User: The target is an HTH asnC-type domain-containing protein.

Target sequence: MTKLDQIDITLLQLLQEDGTITKKELADRVHRSLAVVHERIRSLRTRGYIKRIGAVLDRGKVGFGVVSFSQVFLDNHSPLALQEFENTIMEFSEVIECFQIAGSYDFLLRIATSDMASYNRFLRERLAVVPAIDRIQSFFVLSESKNDMIYPLPID

Starting minibinder sequence: SKEDEGSSFFLKIFYPKIEDPQLEEDYDNLMTKIIKKGIRSRDDFREVGRENPDLMKKVYEKFKELGGNLSLVIIKDGVMTVIDVKNFLN

This is the structural model for those sequences.
């Protein structure tokens, strides 16, 4: 069953590039009525193609100077232990992304804090005391080149 | 430098158990200087070492003594280069 046509794909591309684009401008771009575009977007949201629309912030300007990607190695890989780890991580606002990895380590965390003092406090007092953790290896971001969160959709 | 154009830079840290408050403070100070520098080349990282020779050496040696490590990671054209911070001590 084909779920997306070229109008849908074009709408998705325009929306992920600029979430503030109006339905009127979208209608002009895809050469359809406002009513058609409104219903297409409603359908895309209902079907889950559009998860949310939000602002992408400059982390330095909003005071988040420290970012790491941390590899977490657990000593217990049972499904229950993995789920308990994930549930615990969900409570930490400093962890802004969590990925379960099929590889040499178990989870990859993206961690953001205001400064190194806050980072080290989080690591020692909250993250490193999680009982299942065997070890942590961290990669601190020193430079950032591309961070736009845009998928290259197949537009004709 | 030219060799570093188009590169991404990371500091890879293997954490030891730190129980000495002075080492914790020195580590925080060093990391703050590295992050504030905005590393865009190996020369930027070398400059941090030249500007902070005693601090970088002290933190590095205590980390190694305790079983940890610090490394500069450079990724260019899909190739990863890992350089132990030992190579940036003065």
């Amino acid at each position: 069953m084909t779920k997306l046509d070229q109008i849908d794909i074009t709408l998705l591309q325009l929306l992920q590039e600029d979430g503030t684009i109006t339905k009127k401008e979208l209608a002009d771009r895809v050469h359809r009525s406002l009513a058609v575009v409104h219903e297409r977007i409603r359908s895309l949201r209902t079907r889950g193609y559009i998860k949310r629309i939000g602002a992408v912030l400059d982390r330095g300007k909003v005071g988040f100077g420290v970012v790491s990607f941390s590899q977490v190695f657990l000593d217990n890989h049972s499904p229950l232990a993995l789920q308990e780890f994930e549930n615990t991580i969900m409570e930490f606002s400093e962890v802004i992304e969590c990925f379960q990895i099929a590889g040499s380590y178990d989870f990859l965390l993206r961690i953001a804090t205001s400064d190194m003092a806050s980072y080290n406090r989080f690591l020692r007092e909250r993250l490193a005391v999680v009982p299942a953790i065997d070890r942590i290896q961290s990669f601190f971001v020193l430079s950032e080149s591309k961070n736009d969160m845009i998928y290259p959709l197949p537009i004709d | 430098s030219k060799e570093d154009e188009g590169s991404s830079f990371f500091l890879k840290i293997f954490y030891p158990k730190i129980e000495d408050p002075q080492l914790e403070e020195d580590y925080d100070n060093l990391m703050t200087k590295i992050i504030k520098k905005g590393i865009r080349s190996r020369d930027d990282f070398r400059e941090v070492g030249r500007e902070n020779p005693d601090l970088m050496k002290k933190v590095y040696e205590k980390f190694k003594e305790l079983g940890g490590n610090l490394s500069l990671v450079i990724i260019k054209d899909g190739v990863m280069t890992v350089i132990d911070v030992k190579n940036f001590l003065n």

Advisor: All structures and binding effects discussed here are computed rather than measured.

User: Binder Leu11, in the first strand, pairs its backbone with target Phe140 and rests against Leu142. With L11Y, is binding tightened or loosened?

Advisor: Loosened, the prediction says, so the starting design stays the incumbent. The mutant has no reliable docked position. Tyrosine may be too bulky or polar to sit beside target Leu142.

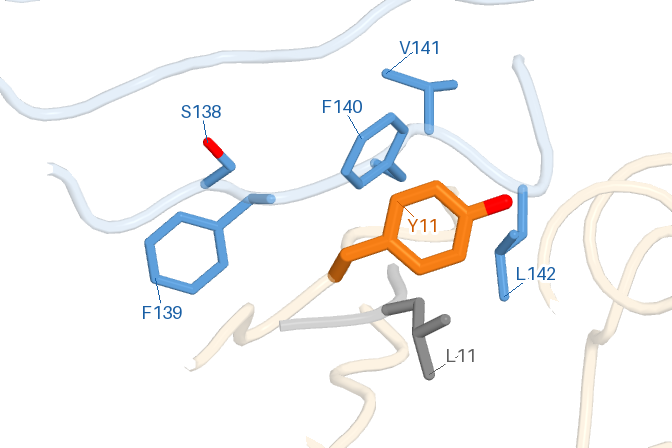
L11Y overlaid on the incumbent's pose, with the old side chain gray, the new one orange and target residues Ser138 to Leu142 blue. Throughout, dashed lines are the polar contacts of just the one model drawn; the description keeps to bonds found in a majority of the models.

User: The next mutant combines L11V, I18K and I35L. Binder Leu11 meets target Leu142, loop residue Ile18 has no steady partner, and Ile35, in the first helix, touches target Val66 and Met116. Does it gain or lose affinity?

Advisor: It loses predicted affinity and is set aside. Its placement is uncertain, so contacts cannot show which mutation is responsible.

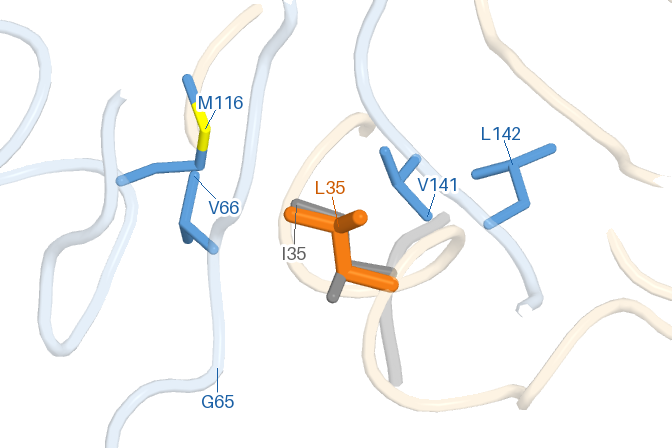
I35L with target Val66, Met116 and Leu142.

User: Binder Ile13 pairs its strand backbone with target Ser138 and leans on Phe140. Any binding penalty from I13V?

Advisor: None; it's a predicted bonus, and this mutant becomes the incumbent. Val13 keeps both interactions, so the contacts don't explain the gain. Perhaps valine retains the branching that suits a strand while fitting more easily against the aromatic ring.

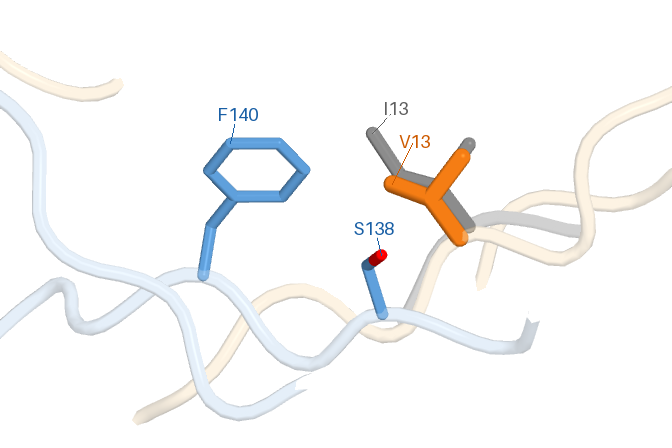
I13V with target Ser138 and Phe140.

User: Binder Phe10 lies across target Phe139, Phe140 and Val141. On the binder's helix, Tyr27 touches target Met116 and Asp28 hydrogen-bonds to target Asn120. Up, down, or flat: binding after F10L, Y27F and D28I?

Advisor: Up, as modelled, and all three carry forward. Leu10 touches only target Val141, Phe27 stays on target Met116, and Ile28 trades the hydrogen bond for packing against target Met116, Ala117 and Asn120. Covering that partly nonpolar patch with hydrocarbon instead of a charge may help, though no mutation is isolated here.

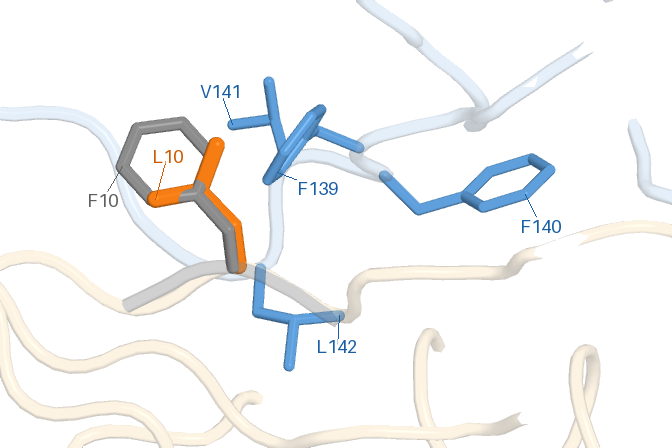
F10L with target Phe139 to Leu142.

User: Binder Phe14 contacts target Arg135 and Gln137, Glu24 bonds to target Asn120 and forms a salt bridge with Arg124, and binder Phe27 meets target Met116. Do F14P, E24D and F27P tighten or loosen binding?

Advisor: They are predicted to loosen it greatly, and the incumbent stays. No dependable complex emerges. Proline lacks a backbone amide hydrogen and could disrupt both strand and helix, while the shorter aspartate might not reach its partners.

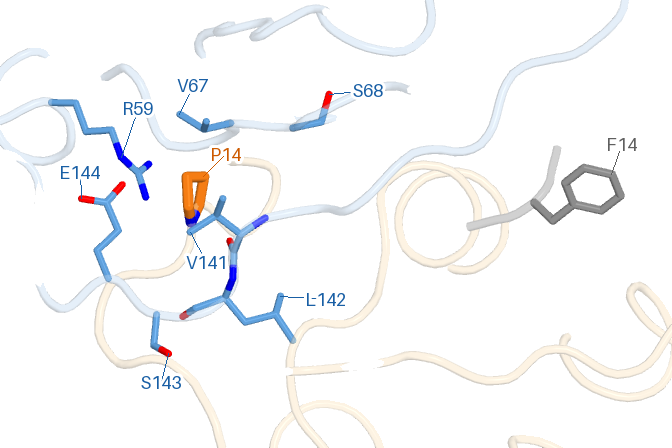
F14P overlaid on the incumbent's pose, with target Arg59, Val67, Ser68 and Val141 to Glu144.

User: In the incumbent, Ile35 sits against target Met116. Explain whether the I35S mutant gains or loses affinity.

Advisor: It loses a great deal of computed affinity and is dropped. It cannot be placed with confidence. Small, polar serine probably removes hydrophobic packing that seats the helix against the methionine.

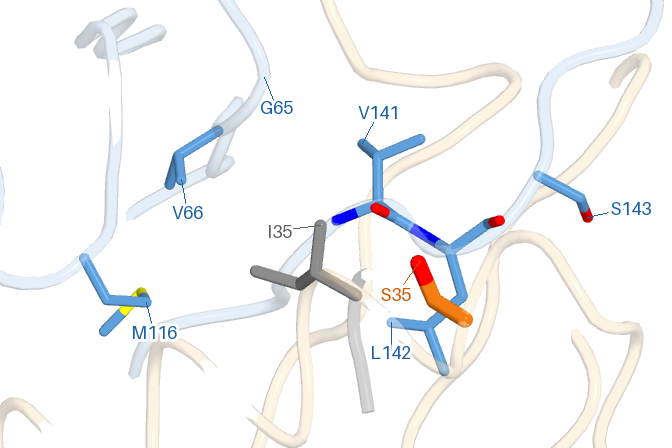
I35S overlaid on the incumbent's pose, with target Val66, Met116 and Leu142.

User: Its helix neighbor Ile34 touches target Leu142. Any penalty from I34L?

Advisor: None predicted, and no bonus either, so Ile34 stays. Leu34 only grazes target Leu142, and binder Phe9 stops packing there. Meanwhile, binder Leu10 reaches target Phe139 and Phe140, and binder Ile39 adds a backbone hydrogen bond to target Ser143. These shifts may cancel out.

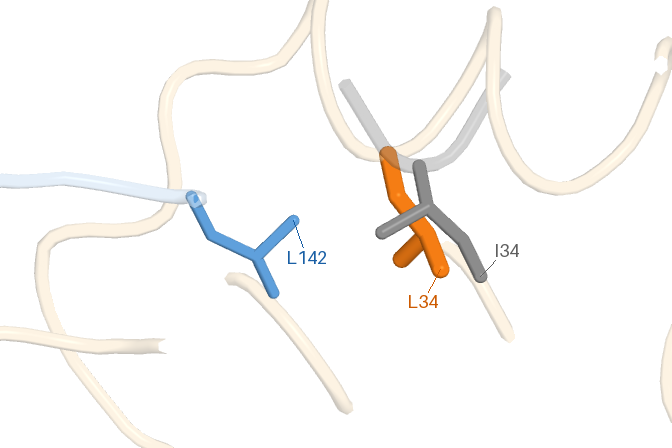
I34L with target Leu142.

User: Binder Ser7 brushes target Ser143, and Val13 meets target Ser138 and Phe140. Binder Tyr15, in a loop, nestles against target Leu123, Ser138 and Phe140 and pairs backbones with Ile136. Is binding up, down, or flat after S7N, V13L and Y15L?

Advisor: Far down in the prediction, so none is kept. No convincing bound arrangement appears. Leucine might crowd position 13 or fail to replace the ring at 15, but the effects cannot be separated.

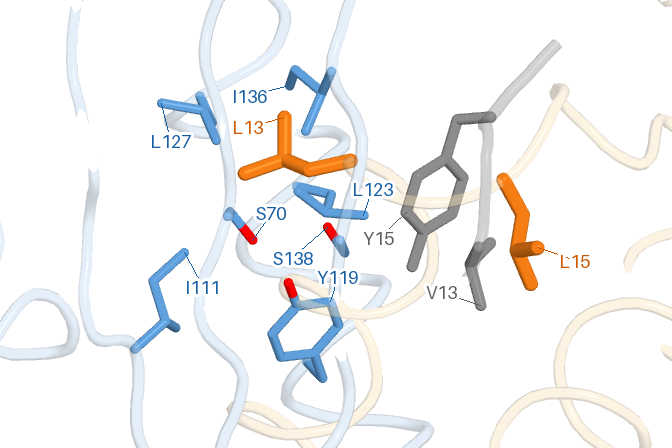
V13L and Y15L overlaid on the incumbent's pose, with target Tyr119, Leu123, Ile136 and Ser138.

User: Binder Phe9 pairs backbones with target Leu142 and Ser143 and leans on the former. Binder Lys12 lies along target Gln137 and Phe139, and Glu24 engages target Asn120 and Arg124. With F9T, K12N and E24S, is binding tighter or looser?

Advisor: Looser, as computed, and the incumbent holds. Thr9 keeps the pairing and adds hydrogen bonds to target Ser143, and Asn12 adds one to target Gln137, but Ser24 has no lasting contact. The lost salt bridge and nonpolar packing may outweigh the new bonds, which must compete with water.

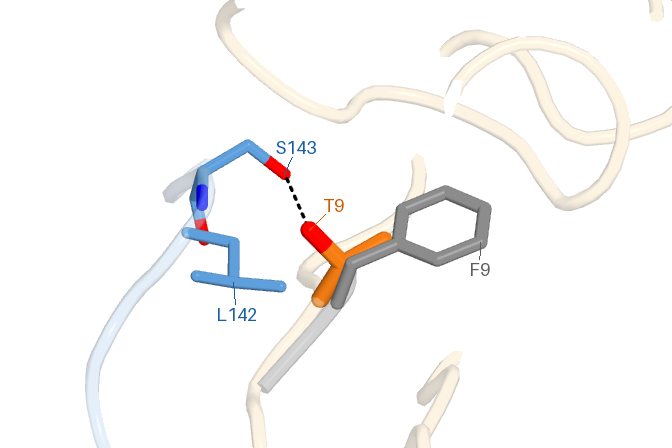
F9T with target Leu142 and Ser143.

User: Binder Ile28 covers target Met116, Ala117 and Asn120. Does I28V gain or lose affinity?

Advisor: Neither; predicted affinity is about conserved, and Ile28 stays. Val28 touches the same residues, suggesting that a smaller branched hydrocarbon is enough for this patch.

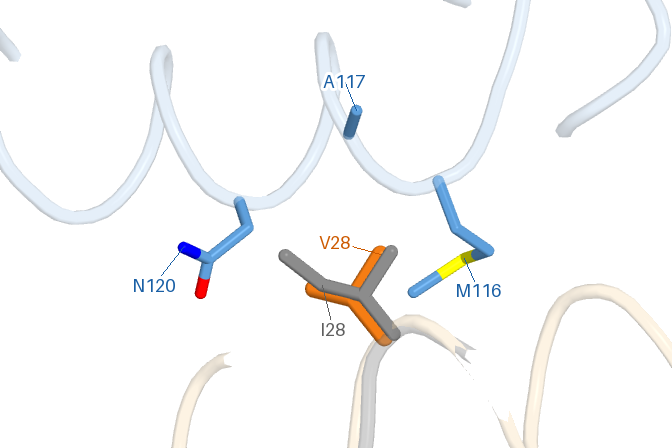
I28V with target Met116, Ala117 and Asn120.

User: Binder Phe9 runs beside target Leu142 and Ser143, Tyr15 packs against target Leu123, Ser138 and Phe140, and Val73, in the binder's second strand, touches target Phe139. Any penalty from F9Y, Y15W and V73S?

Advisor: None is expected, nor a bonus, so the incumbent remains. Tyr9 keeps the backbone pairing. Trp15 extends its packing to target Tyr119, Ile136 and Gln137 and hydrogen-bonds to Ser138, while Ser73 hardly reaches target Phe139. The larger ring may offset the lost valine contact.

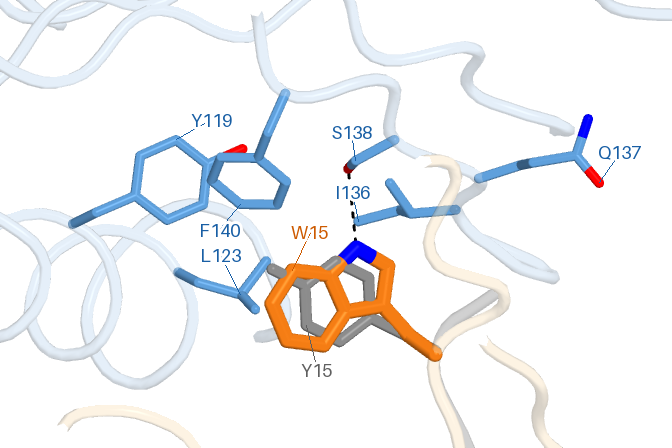
Y15W with target Tyr119, Leu123, Ile136, Gln137, Ser138 and Phe140.

User: Binder Leu11 still pairs with target Phe140 and rests on Leu142. Up, down, or flat: binding after L11V alone?

Advisor: Sharply down, by prediction, so Leu11 stays. The mutant finds no trustworthy binding position. With the incumbent's neighboring side chains, the shorter valine may leave the packing around target Leu142 too loose.

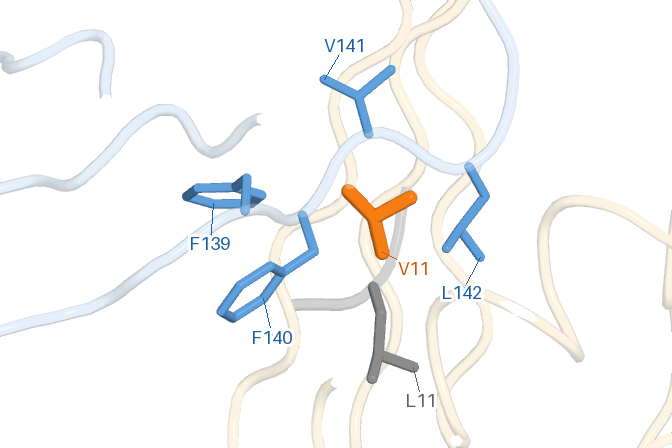
L11V overlaid on the incumbent's pose, with target Phe139 to Leu142.

User: Binder Leu11 touches target Leu142, Lys12 touches target Gln137 and Phe139, and the helix's Met31 spans target Met116 and Phe140. Do L11F, K12Y and M31D tighten or loosen binding?

Advisor: They loosen modelled binding severely and are discarded. The bound geometry is unresolved. Burying a charged aspartate between nonpolar residues is a plausible cost, though the added rings could also crowd the interface.

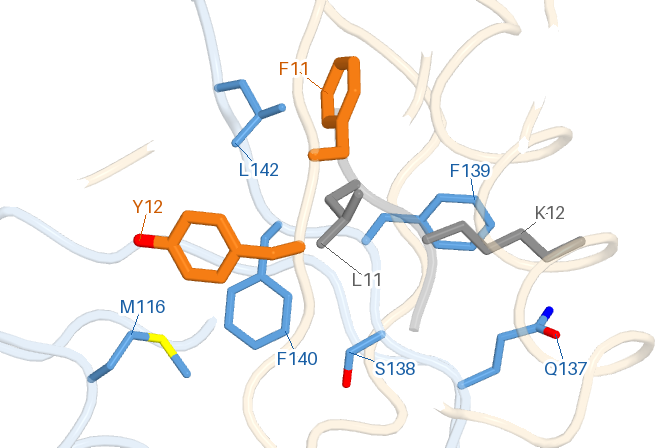
L11F and K12Y overlaid on the incumbent's pose, with target Met116, Gln137, Phe139, Phe140 and Leu142.

User: Binder Phe9 leans on target Leu142 and bonds through its backbone to Leu142 and Ser143. Explain whether F9L gains or loses affinity.

Advisor: Neither; computed affinity is much the same, and Phe9 is retained. Leu9 gives up the packing but keeps the hydrogen bonds, so this position seems to contribute mainly through its backbone.

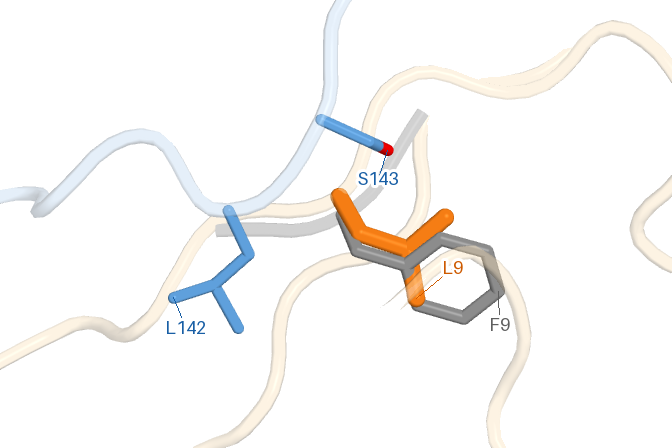
F9L with target Leu142 and Ser143.

User: Along the binder's strand, Leu10 meets target Val141, Leu11 meets target Leu142, and Lys12 meets target Gln137 and Phe139. Any penalty from L10F, L11V and K12D?

Advisor: None predicted, and no bonus, so the incumbent is unchanged. Phe10 touches target Phe140 and Val141, Val11 keeps leucine's contacts, and Asp12 adds a hydrogen bond to target Gln137. Since L11V alone fares so badly, one or both neighboring mutations apparently compensate.

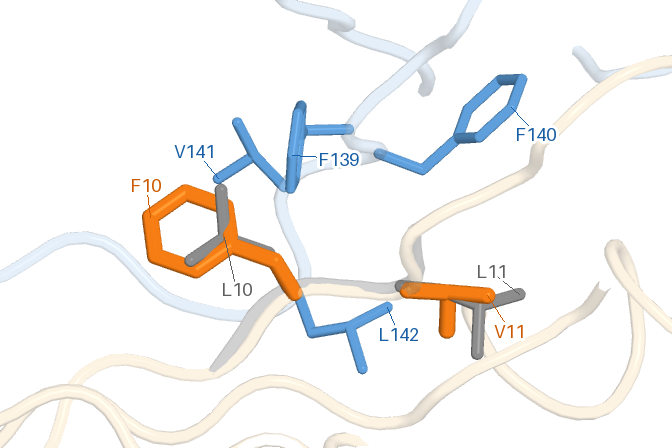
L10F and L11V with target Phe139 to Leu142.

User: Starting from those same residues and contacts, is binding up, down, or flat after L10I, L11Y and K12R?

Advisor: Far down, as modelled, and nothing carries forward. Ile10 touches target Phe139 instead of Val141, while Tyr11 and Arg12 keep their predecessors' partners. Elsewhere, binder Tyr15 loses target Phe140 and binder Val73 loses target Phe139. Tyrosine at 11, also unfavorable alone, may disturb how the binder sits.

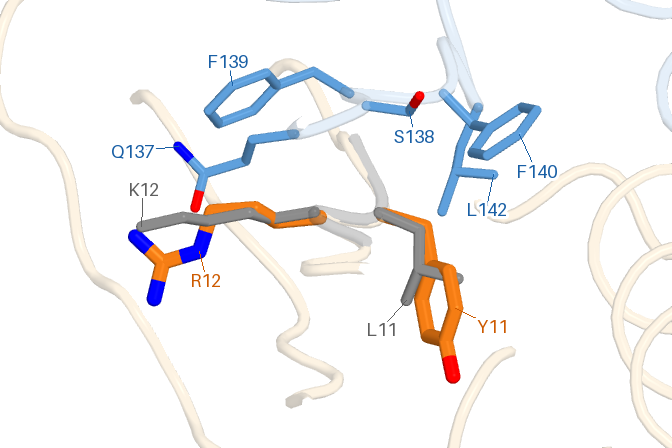
L11Y and K12R with target Gln137 to Phe140 and Leu142.

User: Binder Leu10 and Lys12 still touch target Val141, Gln137 and Phe139 between them, and Val13 rests on target Phe140. With L10Y, K12S and V13S, is binding tightened or loosened?

Advisor: Greatly loosened, by the look of the prediction, so the incumbent stands. Tyr10 covers target Phe139 to Val141, and Ser12 hydrogen-bonds to target Gln137. Ser13 keeps its backbone pairing but loses target Phe140, which binder Phe27 now touches, and binder Tyr15 loses target Ser138. Removing the hydrocarbon at 13 is a likely cause, though it is not isolated.

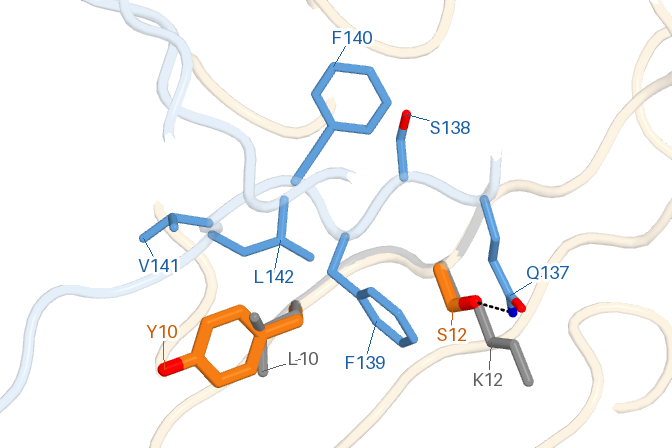
L10Y and K12S with target Gln137 to Leu142.

User: Binder Ser7 skims target Ser143, Leu10 touches target Val141, and Phe14 lies against target Arg135 and Gln137. Does a mutant with S7A, L10F and F14E gain or lose affinity?

Advisor: It gains predicted affinity and becomes the incumbent. Ala7 still only skims target Ser143, Phe10 spans target Phe139 to Val141, and Glu14 keeps only target Gln137. Binder Tyr15 adds packing against target Ile136, while binder Lys12 leaves target Gln137. The ring's broader coverage may help, and glutamate may suit its polar surroundings, but no single mutation can take the credit.

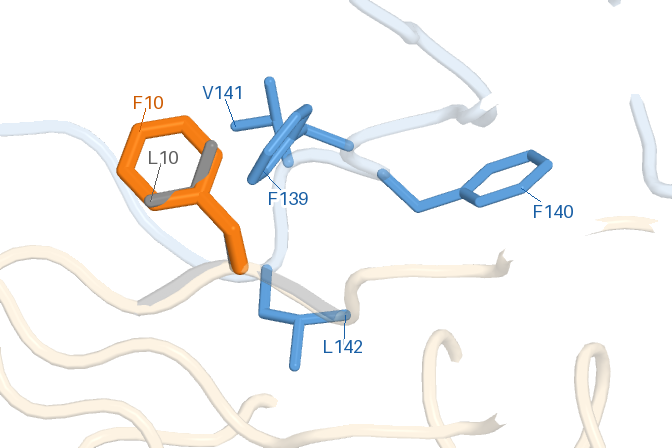
L10F with target Phe139 to Leu142.

User: Which design is best overall?

Advisor: This incumbent, which is predicted to bind far better than the start and has a confidently modelled interface. It carries S7A, I13V, F14E, Y27F and D28I, with position 10 back at phenylalanine.

Final sequence: SKEDEGASFFLKVEYPKIEDPQLEEDFINLMTKIIKKGIRSRDDFREVGRENPDLMKKVYEKFKELGGNLSLVIIKDGVMTVIDVKNFLN

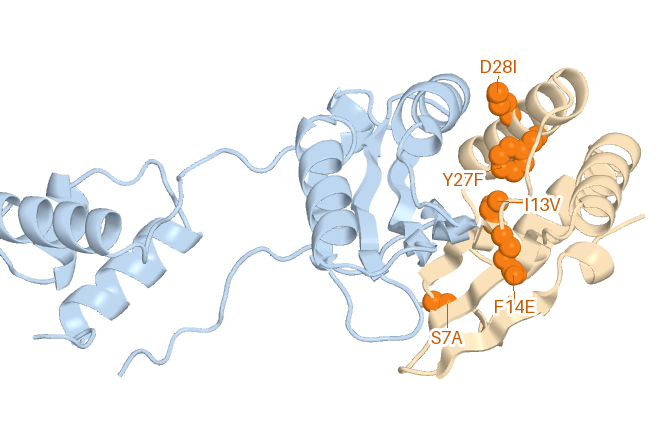
The final complex, with the target pale blue, the binder pale orange and side chains that differ from the start as orange spheres.

User: What does this target want from a binder?

Advisor: The predictions favor a strand that pairs with the target's backbone from Ile136 to Ser143, through binder positions 9, 11 and 13 and the adjoining loop residue 15. The favored side chains are Phe10 across target Phe139 to Val141, Leu11 against target Leu142, a compact Val13 on target Phe140, and an aromatic at 15 near target Leu123. Position 9 is more permissive.

On the binder's helix, they favor nonpolar residues at 27, 28, 31 and 35 around target Met116, with isoleucine or valine serving at 28. Binder Glu24 supplies a salt bridge to target Arg124 that appears worth keeping.

They argue against serine at binder position 35, tyrosine at 11, and valine at 11 without compensating neighbors. On the less direct evidence of combined mutations, they also disfavor proline in the strand or helix, aspartate at 31, serine or leucine at 13, and loss of the ring at 15.